Q: How can an antibody grip a site where greasy and aromatic side chains lie among charges, across a loop, strands and helices? The target is a DUF4258 domain-containing protein from Thermoprotei: MNNFSGEKSFWKIRVSKHAVHRMKERRISLEDIYDTINDPYMYFYDSWNDLYLAVNIRGYAVVYAFHGNIVEIVTVLGKREFEALLSKYGKSRYKHL

The starting antibody Fv is: VH: QVQLVQSGAEVKKPGSSVKVSCKASGGSFNDYVTSWVRQAPGQGLEWMGWIFPAEGAANYAQKFQGRVIITADESSNTAYMELNSLKSEDTAVYYCAKQDYRLLRRGNILILLPMDIWGQGTMVTVSS VL: DIVLTQTPLSLPVSLGDQASISCRSSQSLLEGGIDEHLHWYLQKPGQSPKLLIYKVSNRYSGVPDRFSGSGSGTDFTLKISRVEAEDLGVYFCSQSPYYDSITFGAGTKLELK

A: It has to cover nonpolar surface while leaving polar groups a partner or access to water. All structures and binding effects here are predictions, and experiments might disagree. Numbering runs sequentially along each chain rather than following an antibody scheme.

Q: Does heavy Arg105→Gly weaken or strengthen binding?

A: It weakens predicted binding. The backbone hydrogen bond from this CDR-H3 residue to target Asn38 disappears, the pose shifts, and heavy Arg102 loses its salt bridge to target Asp35. Glycine may leave the loop too flexible.

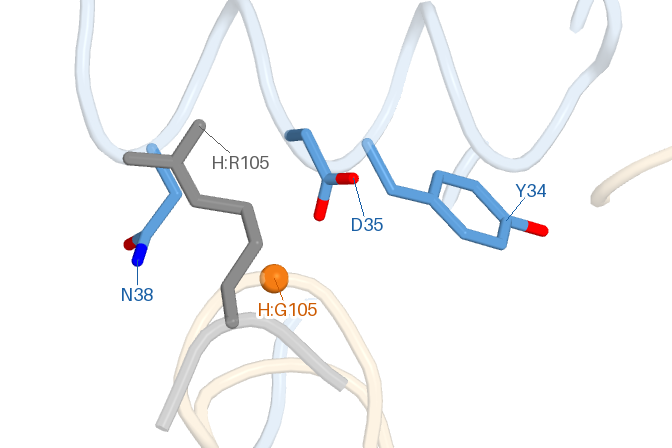
Heavy Arg105→Gly near target Tyr34, Asp35 and Asn38, with the old binder laid onto the new pose, the old side chain gray, the new residue orange and the target blue. Throughout, dashed lines are the polar contacts of just the one model drawn; a bond that most other predictions lack is treated as absent in the text.

Q: Is the antibody a worse binder after heavy Leu104→Val?

A: Yes, it is predicted to bind worse. Valine keeps leucine's contacts with target Tyr34 and Asn38 and adds Ile37, so local packing doesn't explain the decline. Farther away, light Glu31 loses touch with target Lys17.

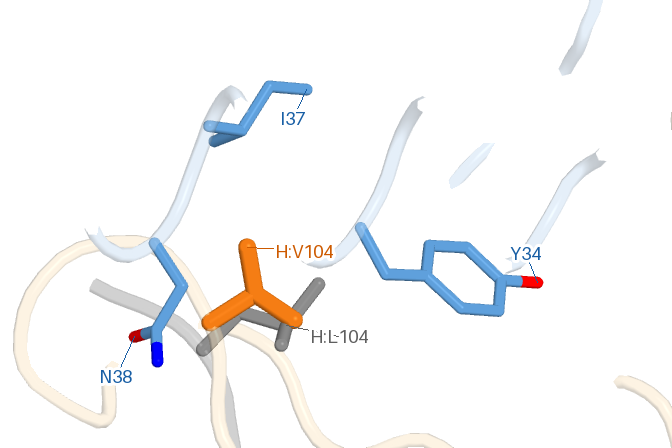
Heavy Leu104→Val beside target Tyr34, Ile37 and Asn38.

Q: Is heavy Glu55→Ile/heavy Arg102→Val/light Tyr99→Thr an upgrade?

A: No, a large predicted downgrade, with no reliable pose. Previously, heavy Glu55 paired with target Lys8, heavy Arg102 paired with target Glu31 and Asp35, and light Tyr99 lay against target Phe10 and Lys12. Losing the salt bridges probably hurts, but the edits cannot be judged separately.

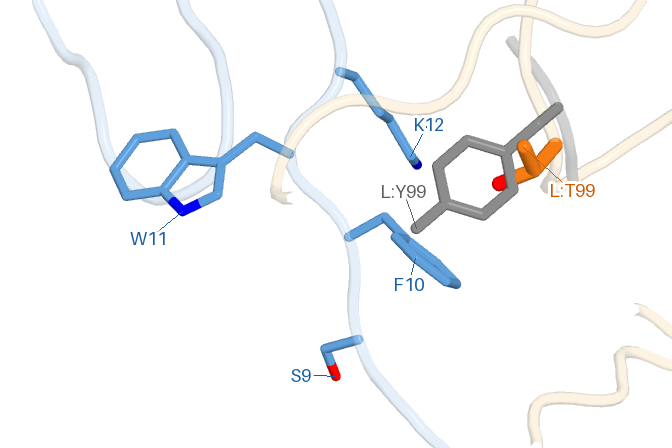
Light Tyr99→Thr near target Phe10 and Lys12, with the variant laid onto the earlier pose.

Q: Does light Asp100→Ser make the antibody less effective at binding?

A: Yes, far less effective in the model. The CDR-L3 aspartate forms a salt bridge with target Lys12, and with neutral serine the antibody cannot be placed confidently. That suggests the charge pair is an anchor.

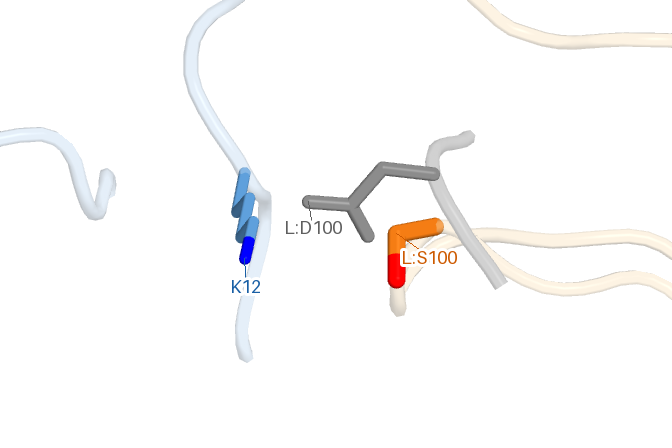
Light Asp100→Ser beside target Lys12.

Q: Is binding increased, decreased or unchanged by heavy Arg105→Lys/heavy Gly107→Phe?

A: Predicted binding is increased, and this variant becomes the working design. Lysine preserves the backbone bond to target Asn38. Where glycine had no steady contact, phenylalanine meets target Ile37, Tyr64, Phe66 and Val71, while heavy Arg106 gains a hydrogen bond to target Tyr64. Covering this nonpolar patch plausibly helps, though neither edit is tested alone.

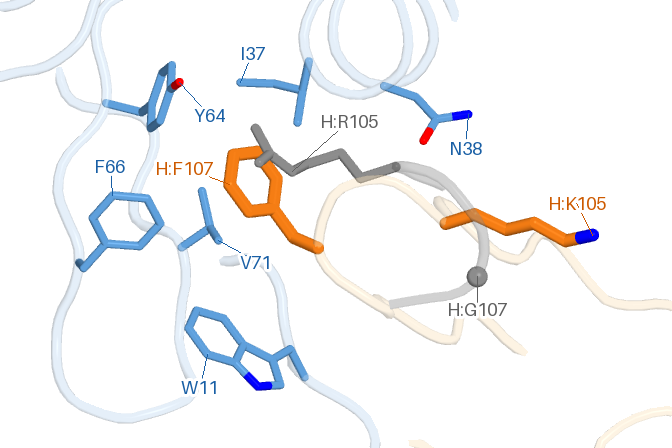
Heavy Arg105→Lys/heavy Gly107→Phe near target Ile37, Asn38, Tyr64 and Phe66, with the old binder laid onto the new pose.

Q: Does heavy Tyr101→Val/heavy Phe107→Gly/light Gly32→Asn weaken or strengthen binding?

A: It greatly weakens computed binding. Glycine vacates the nonpolar patch, a likely cost, and only grazes target Trp11. Heavy position 101 has no steady contact either way, and the new light asparagine merely brushes the target.

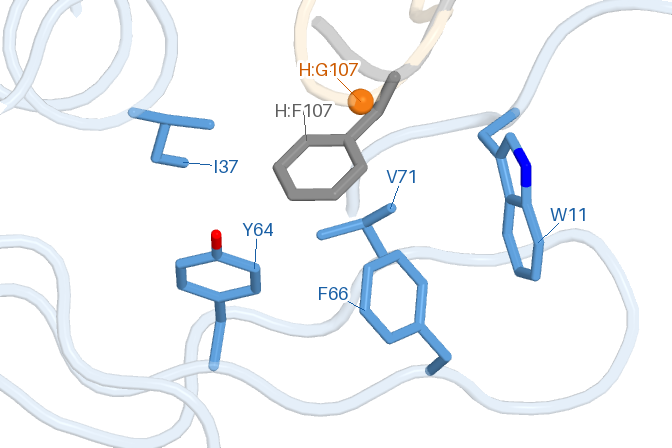
Heavy Phe107→Gly with target Trp11, Ile37, Tyr64 and Phe66.

Q: Does light Glu36→Tyr give a worse binder than the working design?

A: No, it is expected to bind better, and the edit is kept. Neither residue at this CDR-L1 position touches the target steadily, so contacts don't explain the gain.

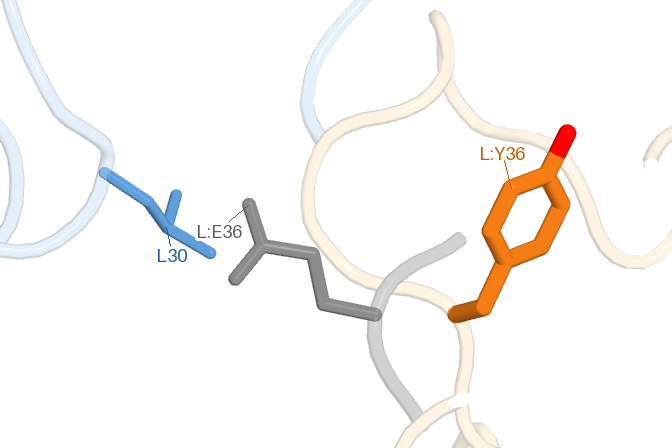
Light Glu36→Tyr with target Leu30.

Q: Is heavy Ile111→Thr/light Asp35→Glu an upgrade?

A: No, a steep downgrade in the prediction. Isoleucine rests against target Ile13 and Tyr34, whereas the smaller, polar threonine hardly reaches Tyr34. Both acids at light position 35 contact target Leu30. Lost hydrophobic packing is a plausible cause, but it is not isolated.

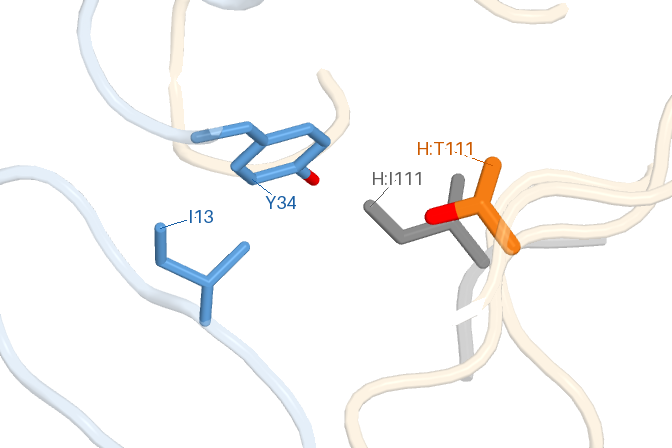
Heavy Ile111→Thr beside target Ile13 and Tyr34.

Q: Does heavy Tyr101→Ser/heavy Phe107→Leu/light Ile34→Val render the antibody less effective?

A: No, it is modelled as more effective, and all three edits carry forward. Leucine still covers target Ile37, Tyr64 and Phe66, though not Val71. Valine keeps target Leu30 but gives up Val20 and Met23, and serine, like tyrosine, makes no steady contact. These changes leave the gain unexplained, but the patch evidently accepts a nonaromatic side chain.

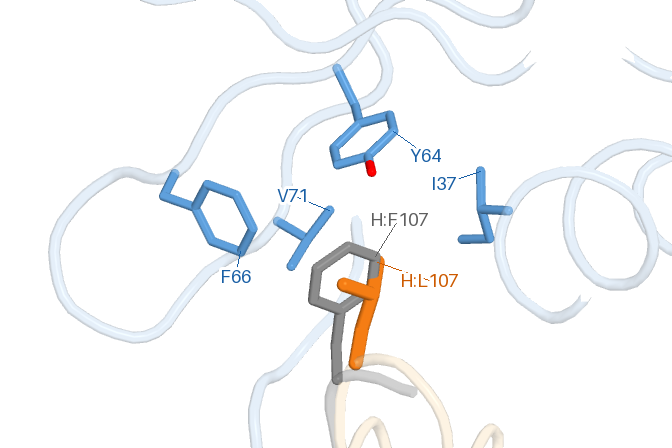
Heavy Phe107→Leu with target Ile37, Tyr64, Phe66 and Val71.

Q: How would you classify binding after heavy Leu103→Lys/light Tyr98→Leu?

A: Sharply decreased, by prediction. Heavy position 103 trades packing against target Phe10 for a positive charge near target Lys8, which may repel it. Light position 98 also moves its contact from target Lys12 to Ile13, so either edit could contribute.

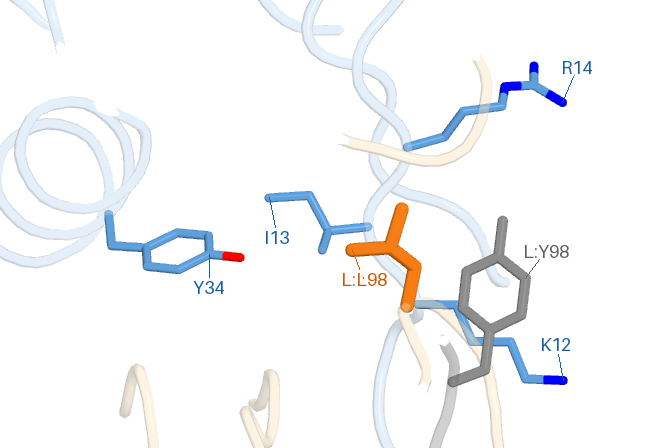
Light Tyr98→Leu near target Lys12 and Ile13.

Q: Does heavy Asn108→Leu/heavy Ile111→Tyr strengthen or weaken binding?

A: It weakens modelled binding greatly. Leucine retains the backbone pairing with target Trp11 and touches Lys8, but loses asparagine's hydrogen bond to the target Ser9 backbone and its contact with Phe10. Tyrosine keeps target Tyr34 but loses Ile13, perhaps because its ring fits poorly.

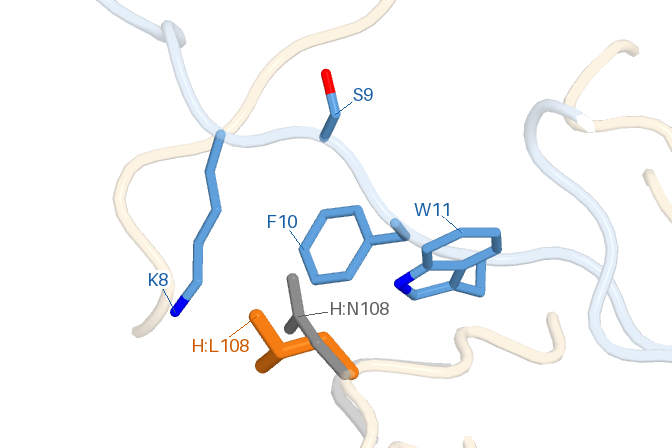
Heavy Asn108→Leu alongside target Lys8, Ser9, Phe10 and Trp11.

Q: Is the binder worse after heavy Lys105→Arg/heavy Asn108→Thr?

A: Yes, it is computed to bind worse. Arginine keeps the backbone bond to target Asn38, and threonine still engages target Phe10 and Trp11. Like leucine, however, threonine misses the target Ser9 backbone, hinting that asparagine's amide matters.

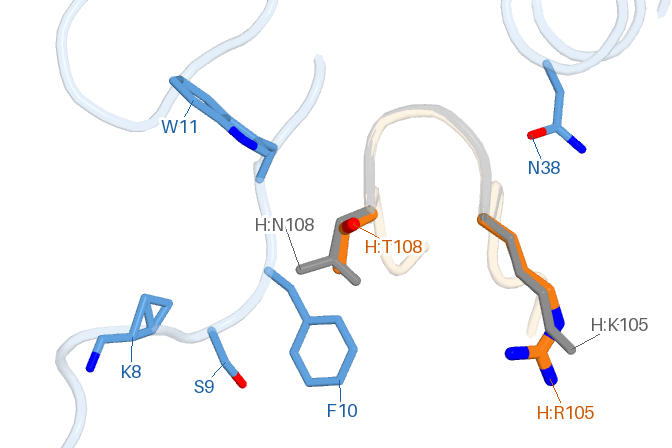
Heavy Lys105→Arg/heavy Asn108→Thr with target Ser9, Phe10, Trp11 and Asn38.

Q: Is heavy Arg106→Leu/light Val34→Ala/light Tyr98→Val an upgrade?

A: No, a predicted downgrade. Leucine still lies against target Asn38 and Pro40 but cannot supply arginine's hydrogen bonds to target Tyr64 and the Ile37 backbone. The shortened light side chains lose target Leu30 and Lys12, respectively. Any of these losses may count.

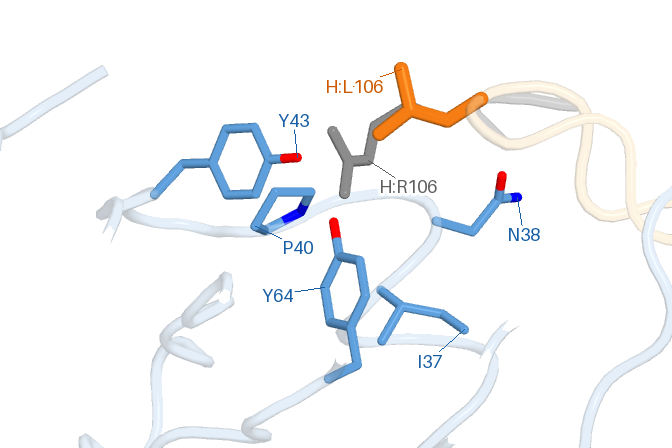
Heavy Arg106→Leu near target Ile37, Asn38, Pro40 and Tyr64.

Q: Does heavy Ala58→Ile/heavy Ile109→Lys make binding less effective?

A: Yes, much less effective in the model, which finds no trustworthy pose. Heavy Ala58 only skims the target's N-terminal loop, while heavy Ile109 nestles among target Trp11, Ile13 and Val71. Burying a charge there would probably be costly, though added bulk at heavy position 58 may also interfere.

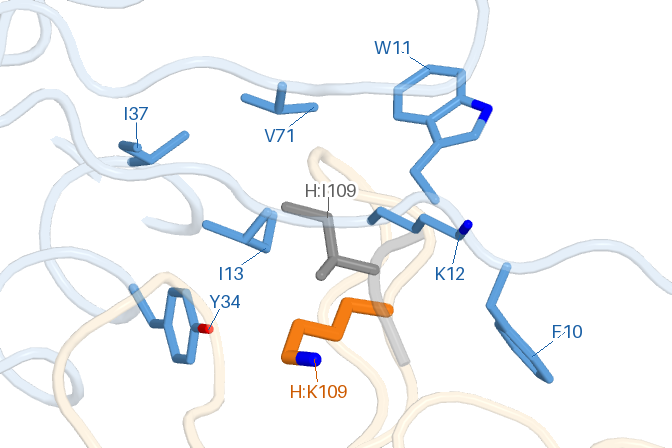
Heavy Ile109→Lys with target Trp11, Ile13 and Val71.

Q: Is binding increased, decreased or unchanged with heavy Phe29→Ile/heavy Glu55→Leu/heavy Leu107→Gly?

A: Expected binding is greatly decreased. Heavy position 55 exchanges its salt bridge to target Lys8 for contact with Phe10, and glycine again uncovers target Ile37, Tyr64 and Phe66. Both losses could matter. Heavy position 29 has no steady contact before or after.

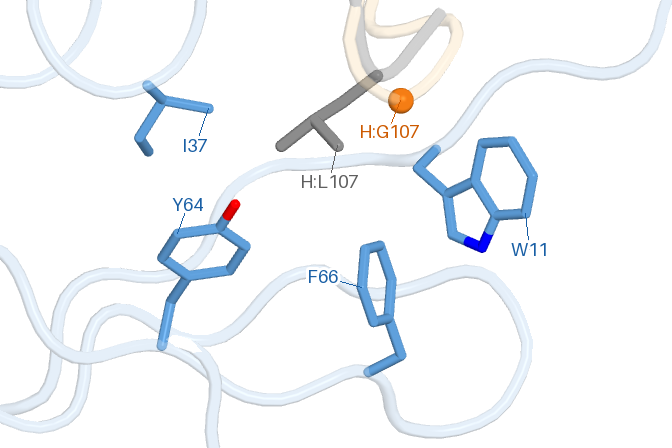
Heavy Leu107→Gly near target Trp11, Ile37, Tyr64 and Phe66.

Q: Which design comes out best overall?

A: The one carrying heavy Tyr101→Ser/heavy Arg105→Lys/heavy Gly107→Leu/light Ile34→Val/light Glu36→Tyr. It is predicted to bind far better than the start, with a confidently modelled interface.

Its sequence is: VH: QVQLVQSGAEVKKPGSSVKVSCKASGGSFNDYVTSWVRQAPGQGLEWMGWIFPAEGAANYAQKFQGRVIITADESSNTAYMELNSLKSEDTAVYYCAKQDSRLLKRLNILILLPMDIWGQGTMVTVSS VL: DIVLTQTPLSLPVSLGDQASISCRSSQSLLEGGVDYHLHWYLQKPGQSPKLLIYKVSNRYSGVPDRFSGSGSGTDFTLKISRVEAEDLGVYFCSQSPYYDSITFGAGTKLELK

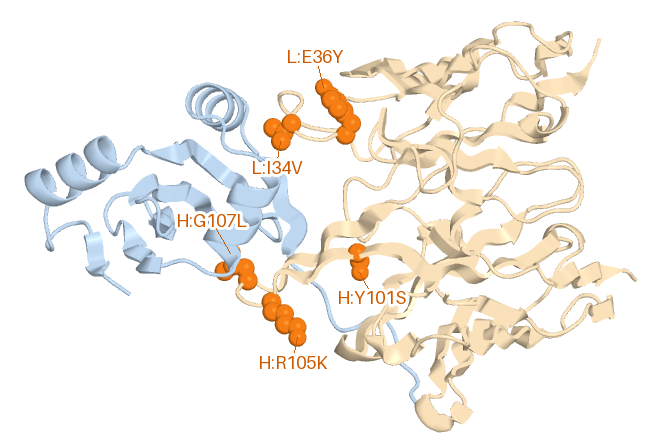
The whole final complex, with the target pale blue, the binder pale orange and side chains that differ from the start as orange spheres.

Q: What does this target want from a binder?

A: The predictions favor a CDR-H3 that combines hydrophobic packing with hydrogen bonds. On the heavy chain, that means Leu103 against target Phe10, Leu104 against target Tyr34, Ile109 and Ile111 around target Ile13, and leucine or phenylalanine at 107 over target Ile37, Tyr64 and Phe66. Heavy Asn108 and Leu110 pair backbones with target Trp11, while the side chains of heavy Asn108 and Arg106 bond to target Ser9 and Tyr64, respectively.

Around that core, they favor complementary charges: light Asp100 for target Lys12, heavy Glu55 for target Lys8, and heavy Arg102 for target Asp35. Only the first is supported by a single edit. Tyrosine is also preferred to glutamate at light 36, for unclear reasons.

They disfavor glycine at heavy 105 or 107, valine at heavy 104, broken salt bridges, and charged or polar replacements at heavy 103, 109 and 111, although much of that evidence comes from combined edits.